Designing a minibinder against a DUF177 domain-containing protein

How do you grip a surface crowded with carboxylates? They are comfortable in water, so a binder has to repay the cost of covering them. This site, on a DUF177 domain-containing protein from a Zetaproteobacteria bacterium, mixes them with an arginine and a few hydrophobic side chains.

Target: MFHGDIVSHRWELTLQNLPEEGYFWDTLISPREINEVSATAAEPVEGLVEDVVWQGSLVRKGQVFRLTGQWQACIRRTCCRCLRSFDWHVAGDLERDFQLGVTGPDECMDDVLDPPGHISLVDILREEIWLSWRSDVICREDCAGLCSGCGVNLNASSCRCKKVDDDHPFAVLRQLDLGKDH

Starting minibinder, 67 residues: GKEKLSEEESKELLQKIEERLEKIIAGKGSKFTEKKVKRIFYRNRKRFQNNPEYDELYRKFLEKVRQ

Computed backbone of the complex, before any changes:
């Protein structure tokens, strides 16, 4: 059962029409839906390998509409230590307060909306993923990385660099002196 | 074009960004305060590519919110 009307019609909401009980969702959202951009400040999220967990609520609290939510994503990345492709798991939570037609003391970029208060929950989610982005990710906490001598992935193989010429496949390439010439 | 900012427009926008950041830090902190700072810089990143003043402002306010 759907936890809202967004899944069938896009993730666009109008705060002025928010139901009295609020709006709630707890769903999986596909990479295609997340990256279907009509007009946004955030770039598409590349490498999503599965649906994103997207759950939250939008409720009126006095003159404020409070958005709370949490998400979980899995993104194919390259480990910065061993260079192997792996699935990077990342998650976050958010809280944002919106007001309609009220000029706040600072005219915050995301706090005051002209009526009727159009928001996109997908644009918000995509931005949240980018705000959690890390440029240097590691496949696992105890990643052994690459051998500095022969370049083998120490997580999958052992290295015998002091005798690498006899046992390692890439030792033949070193004998041919191919890696030193550019 | 209005995508490309003049030096004067860039200086004015940087001043507005700094004023907004000061208000965010002056308010009651929460676990979301750092994200509010990051969001402002993320949304303006393409306007200030390779701008040392922008990068220094980012570093300054990240340090403030984390302290």
């Amino acid at each position: 059962m759907f936890h809202g009307d967004i899944v069938s019609h896009r993730w666009e909401l109008t705060l002025q029409n928010l139901p009295e009980e609020g709006y709630f969702w707890d769903t999986l959202i596909s990479p295609r839906e997340i990256n279907e951009v009509s007009a946004t400040a955030a770039e598409p999220v590349e490498g999503l390998v599965e649906d994103v967990v997207w759950q939250g609520s939008l409720v009126r609290k006095g003159q404020v509409f409070r958005l709370t939510g949490q998400w979980q994503a899995c993104i194919r990345r390259t480990c910065c230590r061993c260079l192997r492709s792996f699935d990077w798991h990342v998650a976050g939570d958010l809280e944002r307060d919106f007001q309609l037609g009220v000029t706040g003391p600072d005219e915050c970029m995301d706090d005051v909306l002209d009526p009727p208060g159009h928001i996109s929950l997908v644009d918000i989610l995509r931005e949240e993923i980018w705000l959690s982005w890390r440029s240097d990710v590691i496949c696992r906490e105890d990643c052994a990385g690459l051998c500095s001598g022969c370049g083998v992935n120490l997580n999958a193989s052992s290295c015998r660099c002091k005798k690498v010429d006899d046992d390692h496949p890439f030792a033949v390439l070193r004998q041919l002196d191919l890696g030193k010439d550019h | 074009g209005k995508e490309k900012l003049s030096e004067e427009e860039s200086k004015e926008l940087l001043q507005k960004i700094e004023e907004r950041l000061e208000k965010i830090i002056a308010g009651k902190g929460s676990k979301f305060t750092e994200k509010k700072v990051k969001r402002i810089f993320y949304r303006n990143r393409k306007r200030f590519q390779n701008n040392p003043e922008y990068d220094e402002l980012y570093r300054k306010f990240l340090e403030k919110v984390r302290q």

Every structure and every gain or loss here is computed, not measured.

Binder helix 2 makes most of the starting contacts. Each round mutates the reference, meaning the best design so far. Residues are the binder's unless marked as the target's.

Here's what K23Y+F32D+K38R+Y42R does to this binder: it sharply lowers predicted affinity. No reliable pose emerges. In the reference, F32 lies against target strand residues D93, L94 and E95, while Y42 contacts target A42, E127, W130 and L131 and hydrogen-bonds to target E43. Losing both rings probably matters more than changing the peripheral K23 and K38.

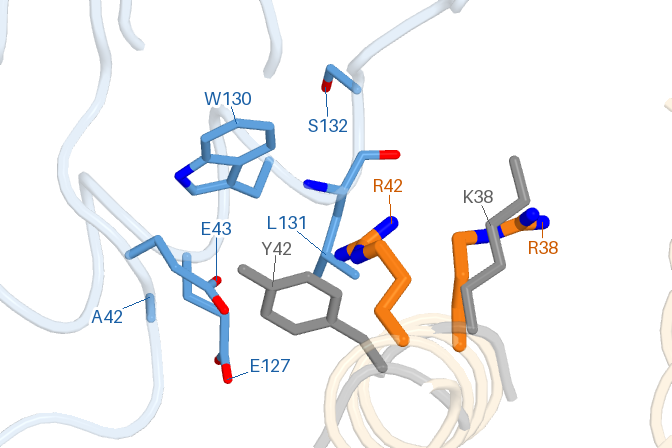
Y42R and K38R on the reference pose near target E43, W130 and L131, with old side chains gray, new ones orange and target residues blue. The close-ups each come from a single predicted structure, whose polar contacts are dashed; the text follows the consensus of the predictions, so the two can differ.

Once R39F+R43P is in the sequence, expected affinity is far lower. The binder's placement becomes uncertain. R39 normally forms salt bridges with target D110, E127 and E128, and R43 with target E127. Both charges disappear, and proline may also distort helix 2.

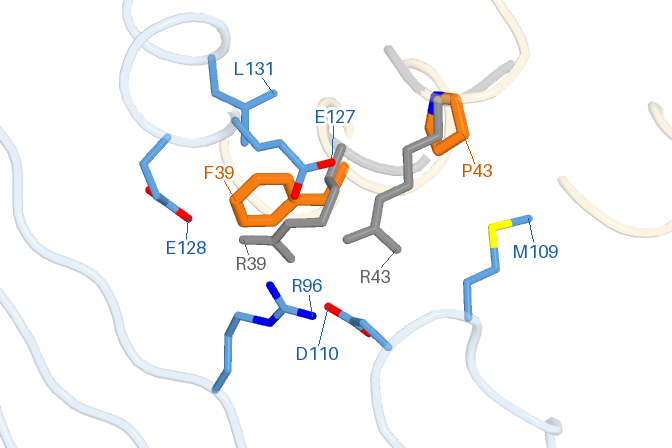
R39F and R43P on the reference pose, with target D110, E127 and E128.

The predicted outcome of K38A+Y42A+R43D+R45E for target engagement is a large loss. There is no dependable complex to inspect, but the Y42 ring is gone, and acids replace the arginines that pair with target E127 and E43, plausibly turning attraction into repulsion.

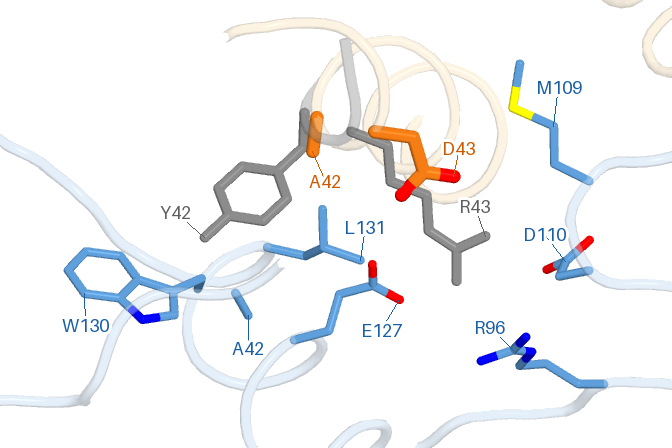
R43D and Y42A on the reference pose, with target E127, W130 and L131.

For F32K+R39F+Y42T+N44F, the computed call is far worse. The model cannot place this variant with confidence. Two contacting rings and the R39 charge go, and new rings at 39 and the noncontacting 44 apparently cannot substitute.

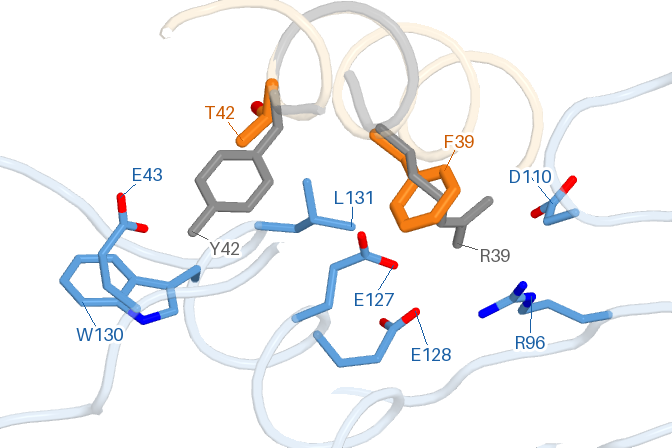
R39F and Y42T on the reference pose, with target D110, E127 and W130.

K38H+R45Y cuts predicted affinity steeply. Again the pose is unresolved. K38 only grazes target L131, so the likelier cost is removing R45's salt bridge to target E43, though the pair doesn't separate the two.

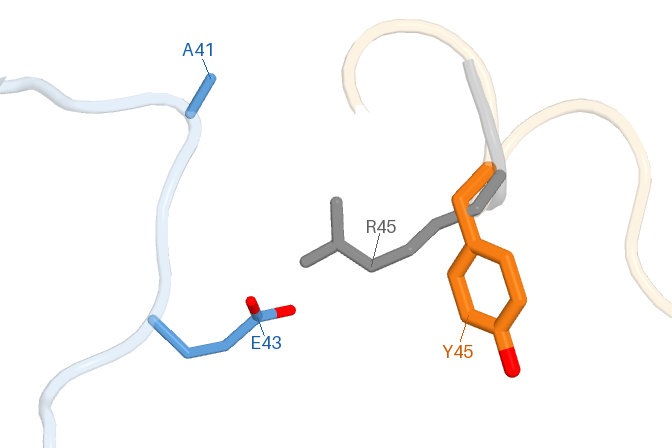
R45Y on the reference pose, with target A41 and E43.

With R20N+Y42H in place, modelled affinity is lower. On helix 1, N20 trades a salt bridge with target D111 for a hydrogen bond to the target C108 backbone and contact with target M109. H42 keeps target W130 and L131 but loses target A42, E127 and E43, suggesting that the smaller ring cannot span the patch.

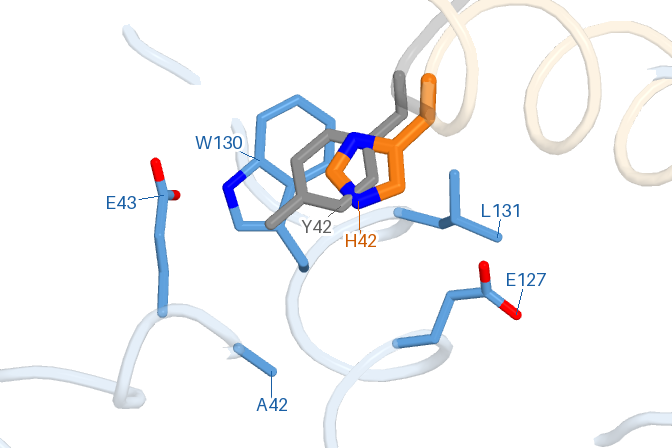
Y42H with target A42, E43, E127, W130 and L131.

R43Y+R45E brings a large predicted loss of engagement. No trustworthy pose remains. Tyrosine cannot replace R43's ion pair with target E127, and E45 would face a like charge in target E43.

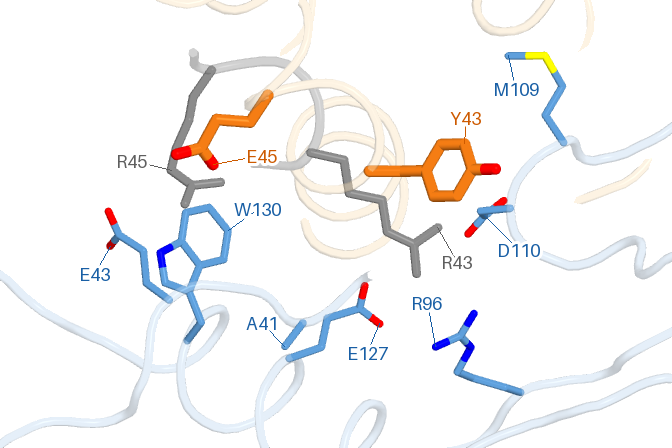
R43Y and R45E with target E43, D110 and E127.

The computed verdict on F32L+K38S is much worse. The binding geometry is undetermined. Leucine may cover the target's D93 to E95 strand less well than a flat ring, but losing K38's charge near an acidic surface could also contribute.

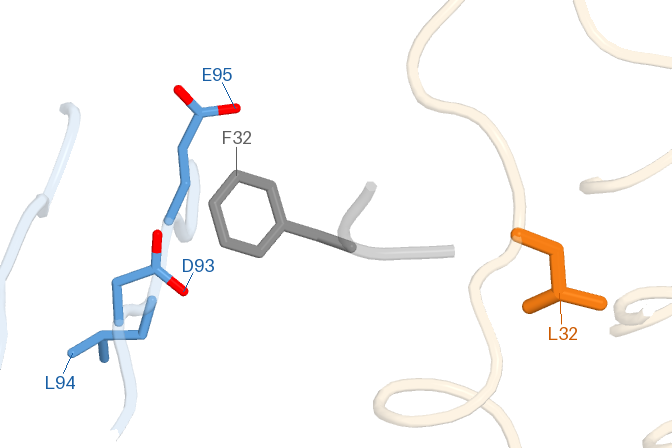
F32L on the reference pose, with target D93, L94 and E95.

Here's what L21A+Q49E does: it raises predicted affinity. Neither position 21 in helix 1 nor loop position 49 steadily touches the target, before or after. Elsewhere, R39 exchanges its salt bridges to target E127 and E128 for one to target D111. The contacts don't really explain the gain. Both mutations enter the reference.

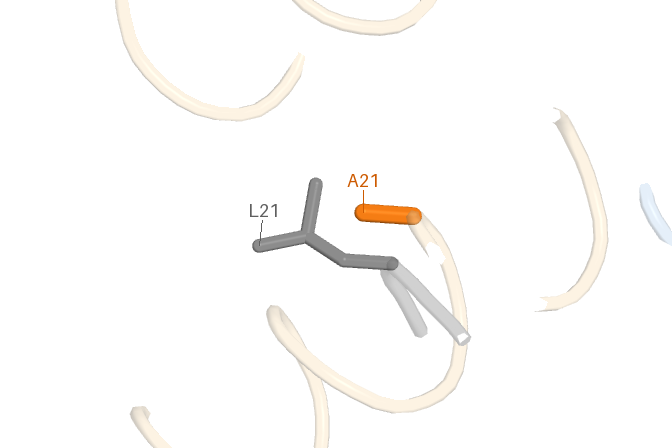
L21A, with no target residue near enough to draw.

Once K36A+R43K is in, expected affinity is lower. Position 36 has no persistent contact either way. K43 keeps the salt bridge to target E127 but pairs with target D110 instead of D111. R39 also loses target D111, while R20 picks it up. Arginine's broader charged group may suit this cluster better, or the missing charge at 36 may matter.

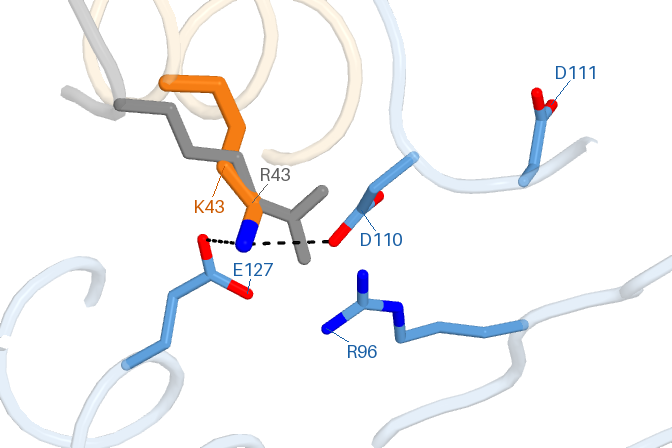
R43K with target R96, D110, D111 and E127.

The modelled outcome of G27K+F32Y+K36R+Y58K is improved engagement. Y32 preserves the ring's contacts along the strand and adds a hydrogen bond to target D93. R36 rests against target D110 and forms a salt bridge, where lysine had no regular partner. K27 newly brushes target E107, and position 58 in helix 3 stays out of contact. Y32 and R36 look like the useful changes, though neither is isolated. All four carry forward.

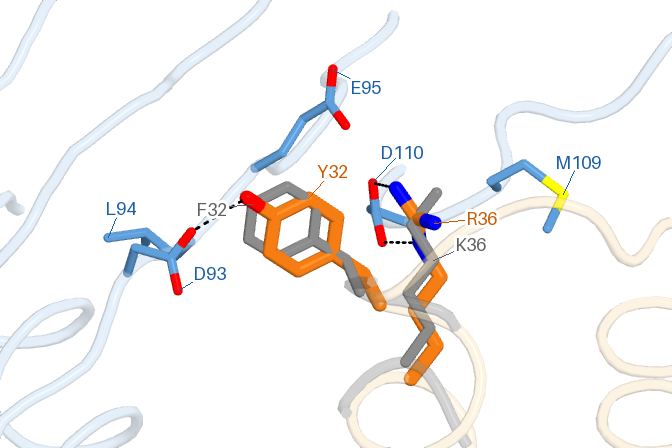
F32Y and K36R with target D93, L94, E95 and D110.

For K23A+Y32K+K35S+K46A, the prediction is far worse. No credible docked arrangement survives. K23, K35 and K46 supply the reference's salt bridges to target E107, E128 and E43 respectively, and K35 also hydrogen-bonds to the target D93 backbone. Removing these along with the Y32 ring probably loosens the whole interface.

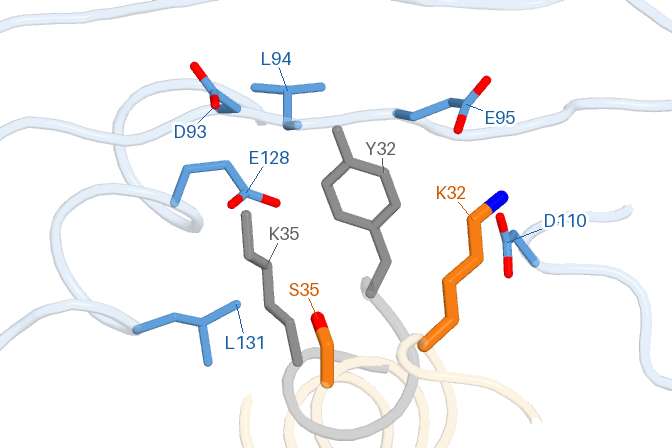
Y32K and K35S with target D93, E95, E128 and L131.

R36E+K58R lowers predicted affinity. Position 58 still touches nothing consistently, while E36 gives up target D110. R39 also leaves target D110 for target E127 and E128, and R43 loses target D111. Charge reversal beside this acidic loop is the likely cause.

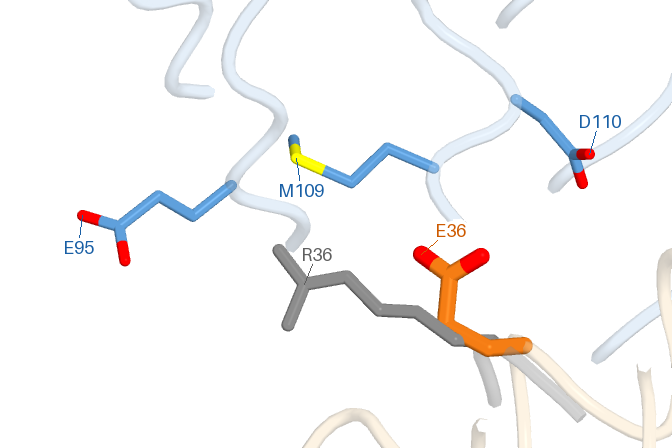
R36E with target E95, M109 and D110.

With R20L+K27L+R36Y+K46H in the sequence, computed affinity is far lower. L20 merely skims the target loop where R20 hydrogen-bonds to the target M109 backbone, and L27 loses a light touch on target E107. Y36 swaps the salt bridge with target D110 for a hydrogen bond to the target E95 backbone, and H46 lets go of target E43. That new bond seems poor compensation for so much lost charge.

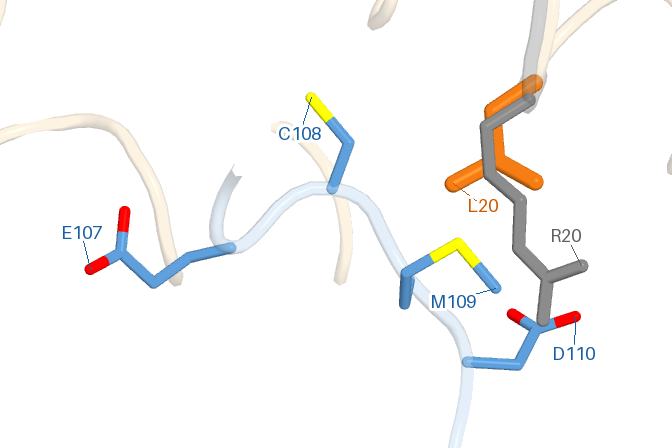
R20L with target E107, C108, M109 and D110.

The result of K27V+R45Q is a large predicted loss of engagement. V27 no longer grazes target E107, Q45 loses the pairing with target E43, and Y42 slips off target A42. Since K27's contact is marginal, this suggests that 45 needs a charge and that polarity alone won't do.

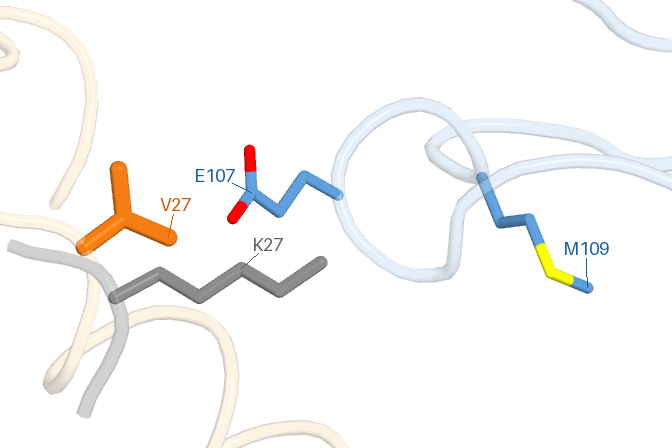
K27V with target E107 and M109.

For I24R+K38A+R45L+K58F, the computed call is much worse. Previously uninvolved, position 24 gains a salt bridge to target D110 and a hydrogen bond to the target M109 backbone. L45 and F58 both settle against target W130, and A38 still just reaches target L131. However, positions 45 and 46 lose their salt bridges to target E43, and Y42 loses target L131. The new contacts appear to be worth less than those displaced.

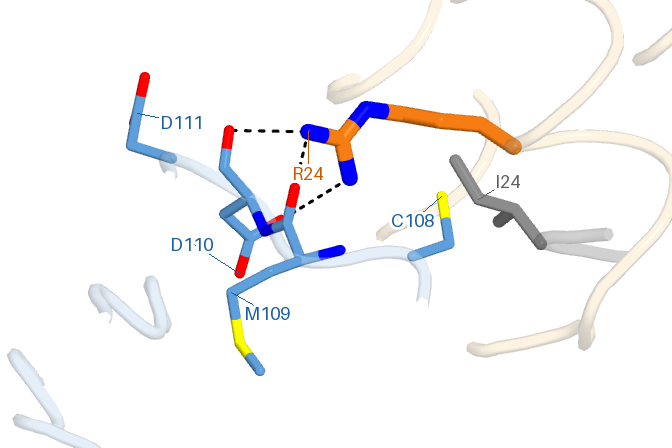
I24R with target C108, M109, D110 and D111.

The best design overall comes from round 11 and carries L21A+G27K+F32Y+K36R+Q49E+Y58K. It is predicted to bind far better than the start, with a confidently modelled interface.

Final sequence: GKEKLSEEESKELLQKIEERAEKIIAKKGSKYTEKRVKRIFYRNRKRFENNPEYDELKRKFLEKVRQ

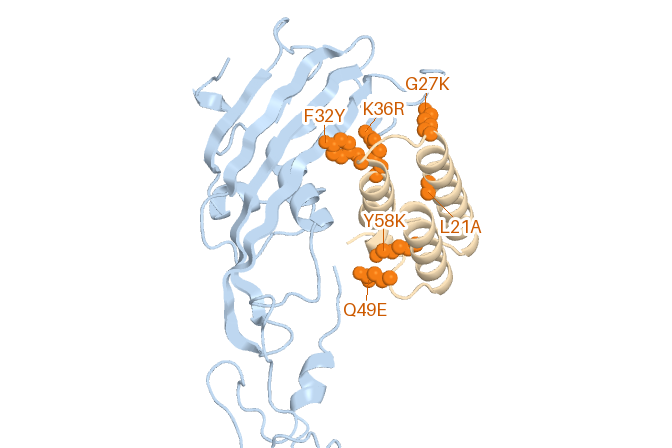
The final complex, with the target pale blue, the binder pale orange and side chains that differ from the start as orange spheres.

For this target, the predictions favor a positively charged helix with two aromatic anchors: tyrosine at 32 against the target's D93 to E95 strand, and tyrosine at 42 spanning target W130, L131 and E43. Around them they favor arginines at 36, 39 and 43 for the target's D110, D111 and E127 cluster, K35 for target E128, and R45 and K46 for target E43. R20, K23 and K31 add flanking polar contacts.

Because the mutations come in groups, these preferences are inferences. The predictions argue against removing either ring, placing acids at 36, 43 or 45, putting proline in helix 2, or trading the salt bridges to target E43 for extra hydrophobic contact.